The target is a bacterial DNA-binding transcriptional regulator of the MarR family: MSMRKMNVSSGEAWIGYSLKITQHRLRQRLEAELAGTGVSAAQNAVLLAIDENPQISNASLARAAFVTPQSMQGMLVTLERDGFITRTPHPEHGRIIMTELTDKGKAAARAGIIAAETVERRMLSGLTGDETRLLDSLLRRCADALEGE

The starting binder is a nanobody of 125 residues: QVQLQESGGGLVQAGGSLRLSCTTSGFTSGIRWVSWFRQAPGEEREFVGEIRSSLGLERYADSVKGRFTISRDNAKNTFYLQMNSLKTEDTAVYYCARRPPGVYFGTSPEYFDPWGQGTQVTVSS

The two are predicted to dock like this:
């Protein structure tokens, strides 16, 4: 088999790998921050979406949590069983089911937002404000380039 | 579909107070998380503060902390910005904007949609 000669610059960055490592460590840290709340990161995303819209459909919840509709149904059963949500008929339209956070659900949702802030601040702790603004701008430009242009 | 409209702006003397309103419409659940911004002439929109009362969360920019308070009247689908101890540097167009679901942090205006049309606040010395 012949070897392909590739032209590369000395010290050339592989940003894709840097993103992969960063995302992985960010997720791990977020999971650790949520460990005492009794919910996973996916479950927390569901609680936050329900707080935004008590009439939200299972399909919309599944999209918000990046899971299948079947997985979402199982999540809702678990969240209700564990006391994070209640499901009741709509007061004026009895065939519509209202999903609301309990006090336990609200505490978990609040903890999820605080956890996300904590992880963000830790990730950025070695950066200046200018570096943070530039990083955000550059990441958005990279994401835009991948979308369809 | 969701619409925001500010009102209550005007001319006020330094040291005075003013209360702005942000009326929300577009669905029965209402908006749960509204942020206030301001824009002085020639400047970018600057985060002022926000509240998510359902979860007991509030944030304020350092420049207004202790002087401004955000509240919500769920019965009227209205958010308020109470501005006390006003300074001339508070002169700006004030906007309310929705923090979209899934965006928990960050104050860049690019994260927010929709926006109100704005209301002018002028603080004279």
């Amino acid at each position: 088999m012949s070897m392909r000669k590739m032209n590369v610059s000395s010290g050339e960055a592989w940003i894709g790998y840097s993103l992969k490592i960063t995302q992985h460590r960010l997720r791990q840290r977020l999971e650790a921050e949520l460990a005492g709340t009794g919910v996973s990161a996916a479950q927390n995303a569901v609680l936050l979406a329900i707080d935004e819209n008590p009439q939200i459909s299972n399909a919309s919840l599944a999209r918000a949590a990046f899971v299948t509709p079947q997985s979402m149904q199982g999540m809702l059963v678990t969240l209700e069983r564990d006391g994070f949500i209640t499901r009741t008929p709509h007061p004026e339209h009895g065939r519509i089911i209202m999903t609301e956070l309990t006090d336990k659900g609200k505490a978990a949702a609040r903890a999820g937002i605080i956890a996300a802030e904590t992880v963000e601040r830790r990730m950025l702790s070695g950066l200046t404000g200018d570096e943070t603004r530039l990083l955000d701008s550059l990441l958005r430009r990279c994401a835009d380039a991948l979308e369809g242009e | 579909q969701v619409q925001l409209q500010e009102s209550g702006g005007g001319l006020v003397q330094a040291g005075g107070s003013l209360r702005l309103s942000c009326t929300t419409s577009g669905f029965t659940s209402g908006i749960r998380w509204v942020s206030w911004f301001r824009q002085a002439p020639g400047e970018e929109r600057e985060f002022v503060g926000e509240i998510r009362s359902s979860l007991g969360l509030e944030r304020y920019a350092d420049s207004v902390k202790g002087r401004f308070t955000i509240s919500r009247d769920n019965a009227k689908n209205t958010f308020y910005l109470q501005m006390n101890s006003l300074k001339t540097e508070d002169t700006a167009v004030y906007y309310c904007a929705r923090r979209p679901p899934g965006v928990y942090f960050g104050t860049s205006p690019e994260y927010f949609d929709p926006w109100g049309q704005g209301t002018q606040v002028t603080v004279s010395s």

The site is largely helical. The target's acidic D51 and E52 meet binder residues including R32, R52 and S54. Nearby, the target's L48, A109 and I113 offer a nonpolar surface to the binder's W33, L55, L57 and Y104, while the CDR3 loop also reaches the target's E117, E120, D136 and R140. Numbering is sequential along each chain and follows no antibody scheme. All structures and outcomes here are computed predictions, and none has been measured.

Is there any binding benefit from G56N? No predicted benefit, and no harm. This CDR2 position hydrogen-bonds to the target's R110 through its backbone, which asparagine does just as glycine does. The starting design remains the reference, the best so far, against which each candidate is compared.

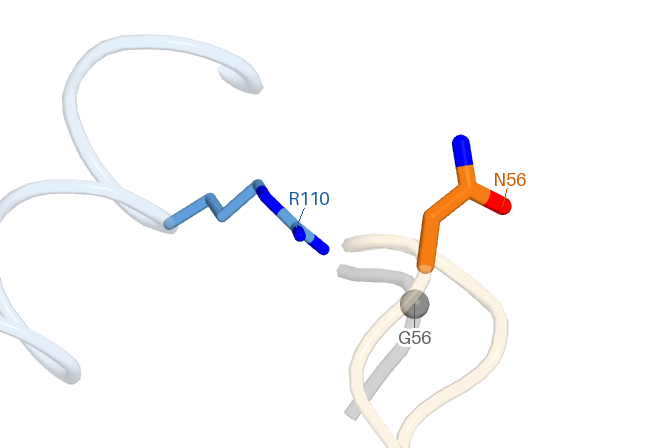
G56N beside the target's R110, with the old side chain in gray, the new one in orange and the target in blue. Only one of the repeated predictions is pictured each time, with dashes for its possible hydrogen bonds; the discussion ignores those that don't recur across predictions.

Would P101R help or hurt the interaction with the target? Neither, really, in the prediction. This CDR3 proline rests against the target's E52, and so does the arginine. Despite their opposite charges, no salt bridge appears, and the reference keeps proline.

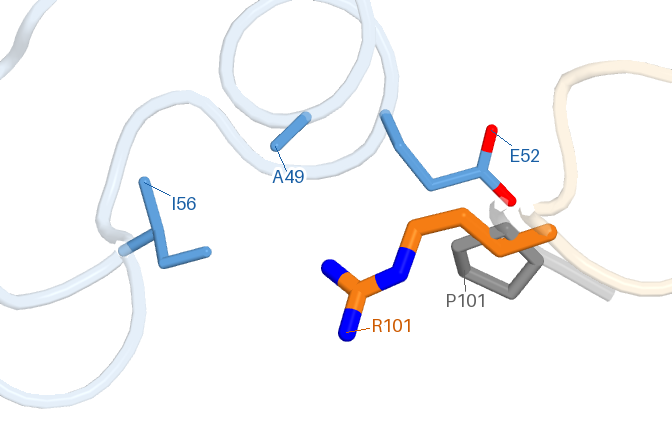
P101R with the target's A49, E52 and I56.

Is L55Q likely to be harmful to binding? Yes, it is predicted to be very harmful. In CDR2, the leucine nestles against the target's D51, K106 and A109, while its backbone hydrogen-bonds to R110. With glutamine, the binder cannot be placed reliably on the target. A polar amide probably suits this snug spot less well than a hydrocarbon, and leucine stays.

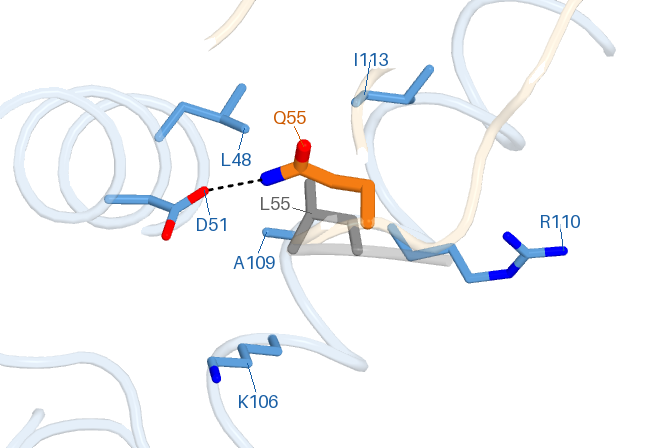
L55Q among the target's L48, D51, K106, A109, R110 and I113.

I need a binder at least as good as the reference. Does the E110D candidate clear that bar? Yes, it is predicted to match it. The CDR3 glutamate forms a salt bridge with the target's R140, which the shorter aspartate hardly reaches. That bridge therefore seems to contribute little. The reference is unchanged.

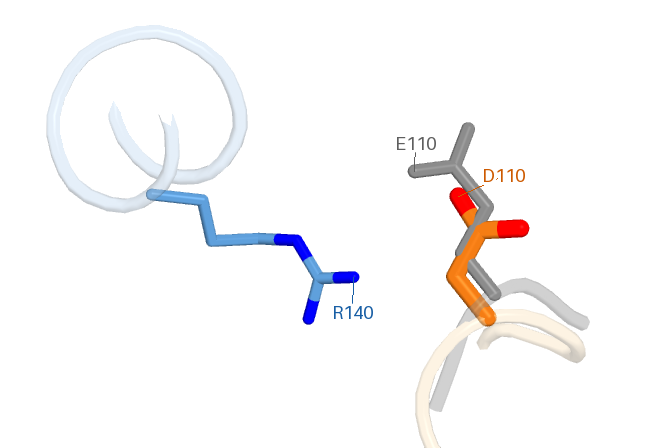
E110D opposite the target's R140.

If G56A/Y104D went into the binder, would the complex be more or less stable? Far less stable, as modelled. In the reference, Y104 of CDR3 lies against the target's L48 and I113. The candidate sits differently, with its A56 making no lasting contact and its D104 close to the like charges of the target's D144 and E147. Trading an aromatic ring for an acid at a nonpolar patch is a plausible cause, though the substitutions are not tested separately. Neither is kept.

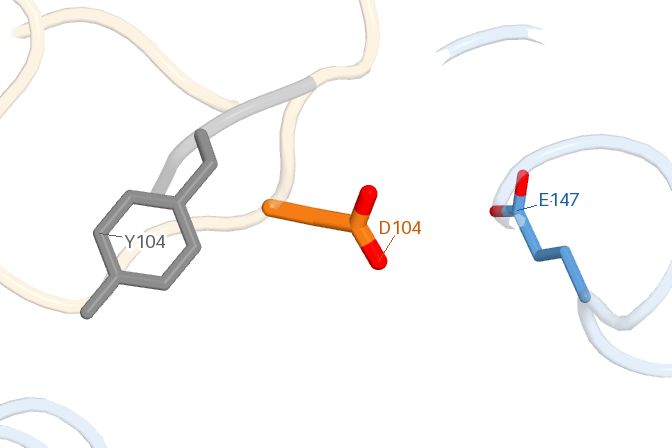
Y104D near the target's E147, with the old binder laid onto the new pose.

Does S54N bring any binding benefit? Yes, a predicted benefit. Asparagine preserves this CDR2 position's hydrogen bond to the target's D51 and also reaches K106. Elsewhere, the binder's I31 settles against the target's E52 and N53, and its R32 gains a backbone-to-backbone hydrogen bond with E52. These gains apparently outweigh the bonds that the binder's R52 loses with the target's L48 and D51. S54N joins the reference.

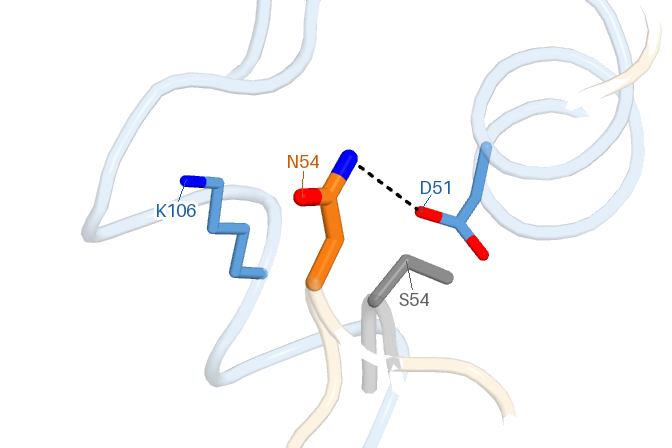
S54N with the target's D51 and K106.

Would L57I help or hurt? It is expected to do neither. This CDR2 leucine touches the target's R110 and I113, whereas isoleucine, equally nonpolar but branched nearer the backbone, touches only I113. The side-chain contact with R110 looks dispensable, and the reference stays as it is.

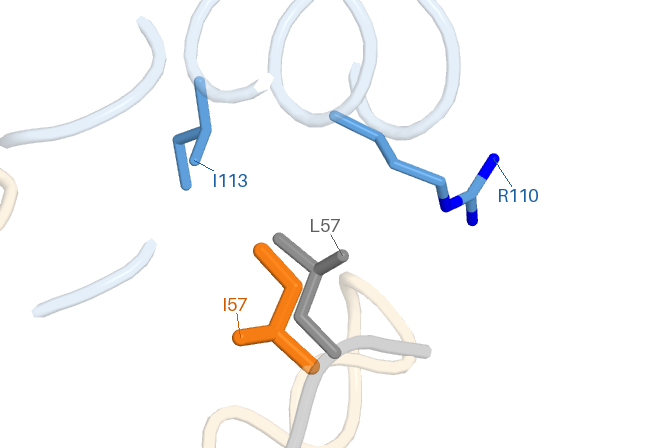
L57I beside the target's R110 and I113.

Is R32S likely to harm binding? Yes, harm is predicted. From CDR1, the arginine hydrogen-bonds to the target's backbone at I50 and D51, leans on P54 and forms a salt bridge with E100, while its own backbone pairs with that of E52. Serine manages only a hydrogen bond to D51, and the binder's I31 and N54 lose packing too. Length and positive charge both seem useful on this acidic surface, so R32 stays.

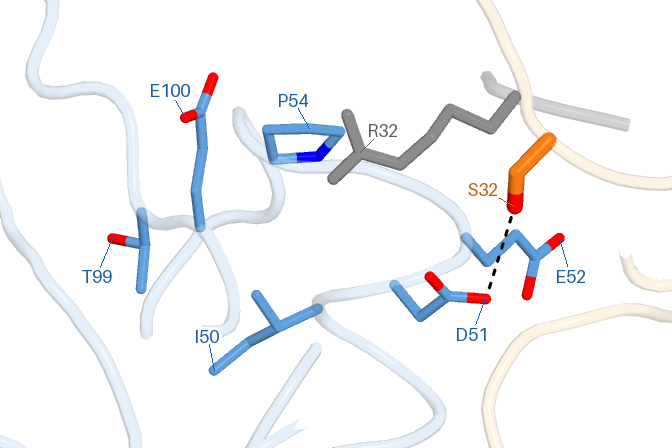
R32S with the target's I50, D51, E52, P54 and E100.

With F105I in the binder, would the complex be more or less stable? More stable, by prediction. Both side chains at this CDR3 position lie against the target's A116, E117 and E120, so the contacts alone do not explain the gain. The smaller, branched isoleucine may fit the helix surface more comfortably. The reference now carries S54N/F105I.

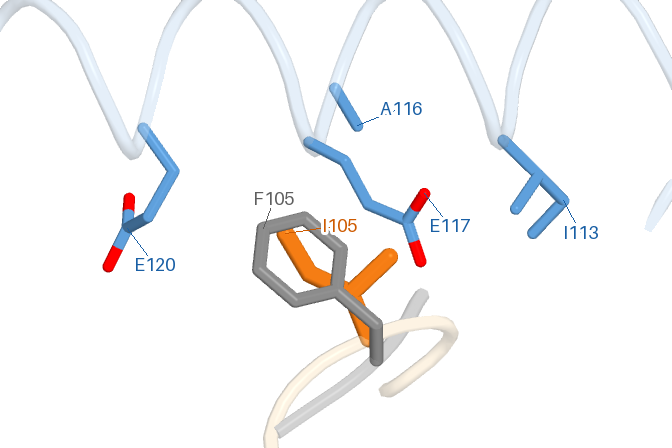
F105I against the target's I113, A116, E117 and E120.

Is there any binding benefit from I31F? No benefit and no harm, as computed. The ring meets the target's E52 and N53 just as the CDR1 isoleucine does. The binder's R32 gains a salt bridge to the target's D51 and its W33 gains contacts with L48 and D51, while its Y111 loses packing against D136. These shifts bring no clear advantage, and I31 stays.

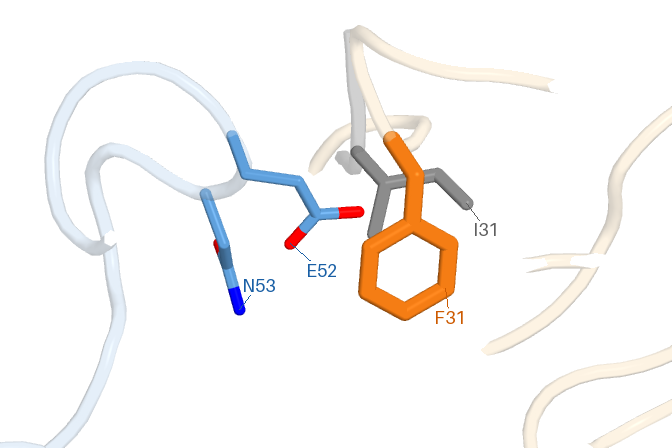
I31F beside the target's E52 and N53.

Would R99Y help or hurt the interaction? Hurt, and badly, in the prediction. This CDR3 arginine only grazes the target's E52, yet with tyrosine no dependable binding arrangement emerges. Direct contacts do not account for this. The arginine may support the loop's shape or supply useful charge near an acidic patch, and it is retained.

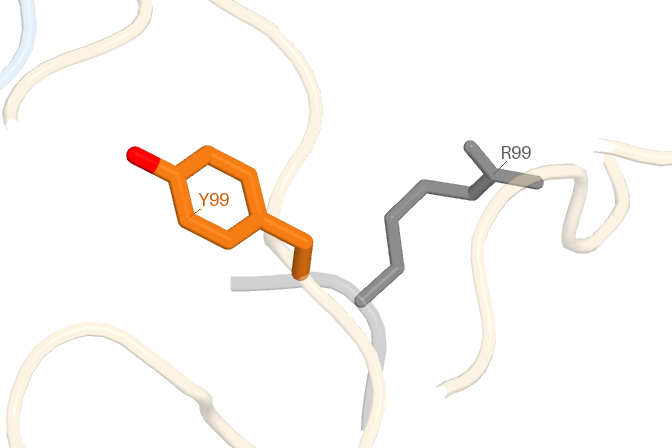
R99Y, with no target residue close enough to be drawn.

Is L55F/L57P likely to be harmful? Yes, it is expected to harm binding severely. Together these CDR2 leucines cover the target's D51, K106, A109, R110 and I113, and with both replaced, the binder's placement becomes uncertain. Phenylalanine may be too bulky, or proline may distort the loop. Their effects cannot be separated, and neither is carried forward.

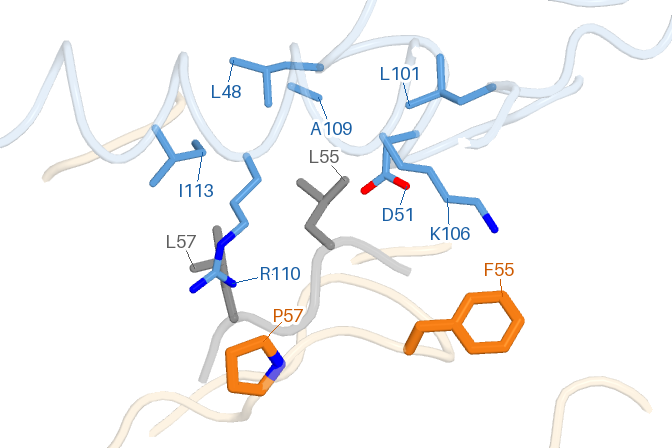
L55F/L57P laid onto the earlier design's pose, near target residues including D51, K106, A109, R110 and I113.

I need to at least equal the reference. Does R32Y/R59Y clear that bar? No, its predicted binding falls far short. The binder's Y32 merely brushes the target's E52, giving up arginine's backbone hydrogen bonds and its salt bridge to E100. In CDR2, Y59 replaces a salt bridge to the target's E117 with a hydrogen bond and packing. The binder's I31 and R98 also lose hold of E52. The R32S result makes position 32 the likelier culprit, without proving it, and neither substitution is kept.

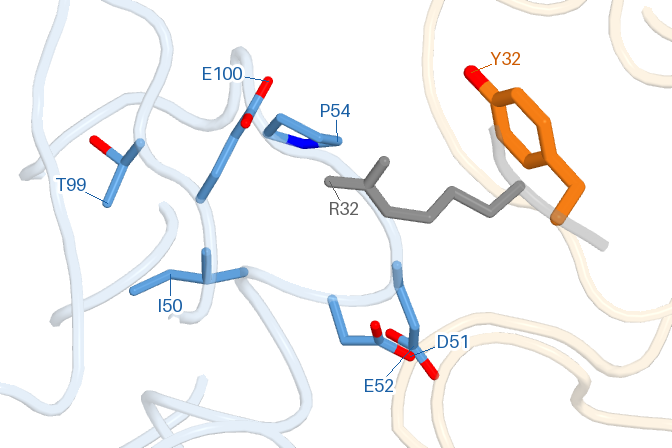
R32Y with the target's I50, D51, E52, P54 and E100.

If L57I/R59M went into the binder, would the complex be more or less stable? More stable, as modelled. Local contacts do not explain it: the binder's I57 scarcely reaches the target's I113, and M59 gives up the E117 salt bridge without finding a steady partner. The binder's I31, R52 and N54 also shed some packing. In CDR1, however, T28 now meets the target's H93 and S29 hydrogen-bonds to its Q55, suggesting a small shift in how the binder sits. L57I alone is neutral on an earlier reference, which points toward R59M or the combination. Both join the reference.

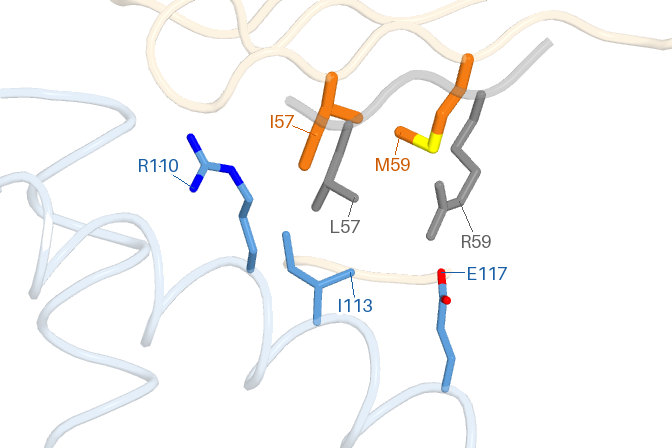
L57I/R59M with the target's R110, I113 and E117.

Does S29Y/P101Y offer any binding benefit? None. It is a large predicted liability. The binder's S29 hydrogen-bonds to the target's Q55 and fits against M98, while its P101 now rests on the target's I56. With both tyrosines, no convincing complex is obtained. Either ring could crowd a space that suits a small residue, and the reference keeps serine and proline.

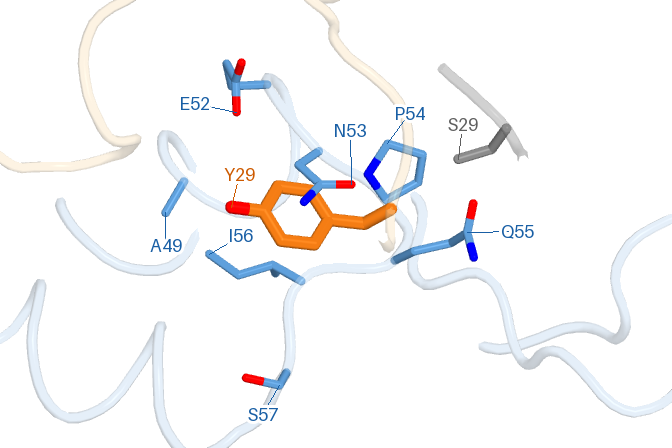
S29Y laid onto the earlier design's pose, near target residues including N53, P54, Q55 and I56.

Would N54F/R99N help or hurt? It is predicted to hurt greatly. The binder no longer has a well-defined position on the target. Phenylalanine's side chain cannot supply the hydrogen bond that N54 makes to the target's D51, and R99 already appears sensitive despite its faint contact with the target's E52. Either substitution could be responsible, and both are dropped.

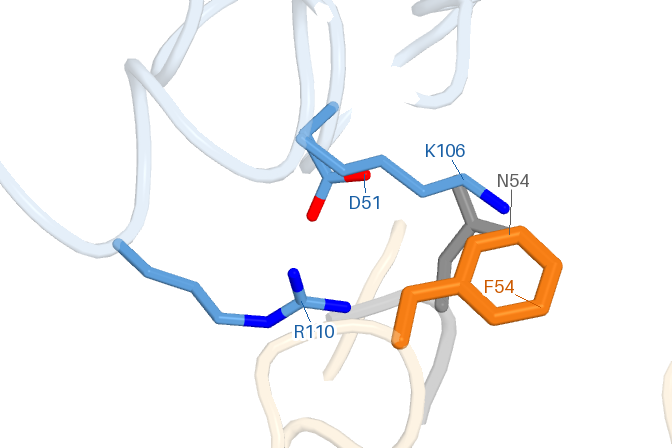
N54F laid onto the earlier design's pose, with the target's D51, K106 and R110.

Is N54V likely to be harmful to binding? Yes, the predicted harm is large. Valine touches the target's K106 but has no polar group to offer D51. The binder's W33 also loses contact with the target's L48, and its Y104 with N44 and I113. Since serine and asparagine both bond to D51, a hydrogen-bond donor appears important here. N54 stays.

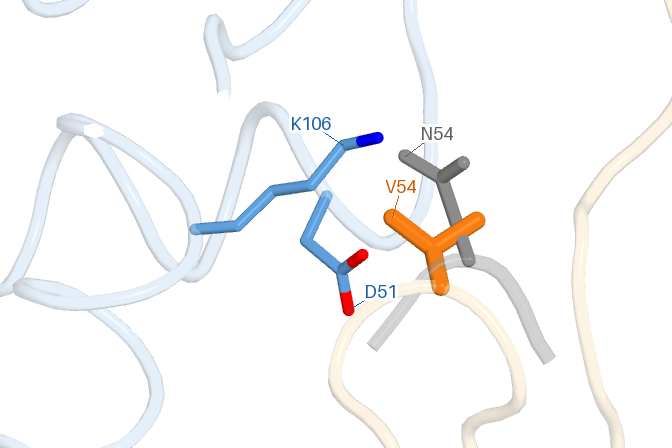
N54V beside the target's D51 and K106.

Does T28S/R99G give me a binder at least as good as the reference? No, it is computed to fall far short. The binder's S28 still hydrogen-bonds to the target's Q55 but, lacking threonine's methyl group, no longer nestles against H90, H93 and I96. Its G99 has no stable contact. The binder's S29 and I31 lose contacts as well, although R52 and I57 regain some. Looser CDR1 packing and the loss of R99 are both plausible causes, and neither substitution is adopted.

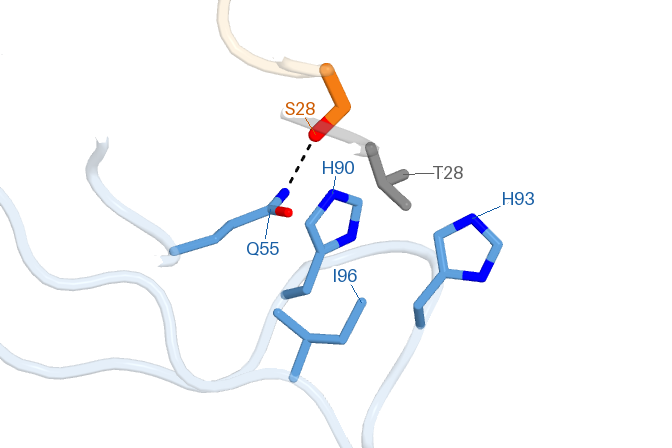
T28S with the target's Q55, H90, H93 and I96.

Which candidate is best overall? The one carrying S54N/L57I/R59M/F105I, which has a confidently modelled interface and is predicted to bind far better than the start: QVQLQESGGGLVQAGGSLRLSCTTSGFTSGIRWVSWFRQAPGEEREFVGEIRSNLGIEMYADSVKGRFTISRDNAKNTFYLQMNSLKTEDTAVYYCARRPPGVYIGTSPEYFDPWGQGTQVTVSS

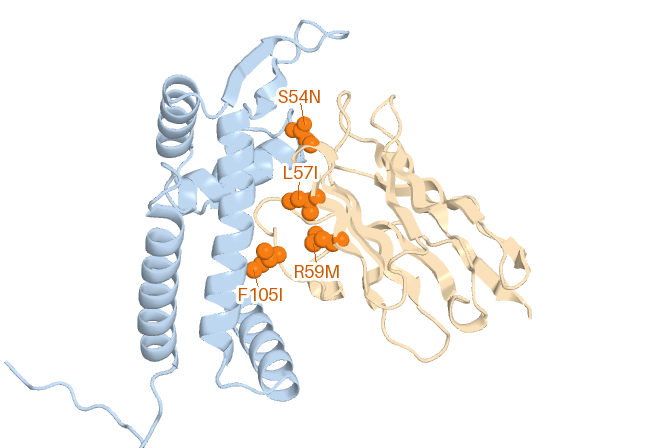
The whole final complex, with the target in pale blue, the binder in pale orange and the side chains that differ from the start as orange spheres.

What, then, does this target want from a binder? The predictions favor hydrogen-bond donors and positive charge around the target's D51, E52 and E100. On the binder, that means arginine at 32 and a compact donor at 54, where asparagine beats serine and valine fares far worse. They also favor keeping R99, since every candidate that replaces it suffers greatly, though it makes little direct contact.

Along the target's helices, the predictions favor nonpolar side chains of suitable shape: the binder's L55 against the target's K106 and A109, its I105 against A116, E117 and E120, and probably its Y104 over L48 and I113. The binder's small T28 and S29 appear to suit the target's loops around Q55 and H93, although they, like Y104, are changed only in paired substitutions.

There is more latitude at binder positions 31, 56, 57, 101 and 110, each of which accepts at least one alternative, and the salt bridges to the target's E117 and R140 look expendable, with I57 and M59 favored together. The predictions argue against glutamine at 55, a nonpolar residue at 54 and the loss of arginine at 32 or 99. More tentatively, they argue against an acid at 104, proline at 57 and aromatic rings at 29, 55 or 101.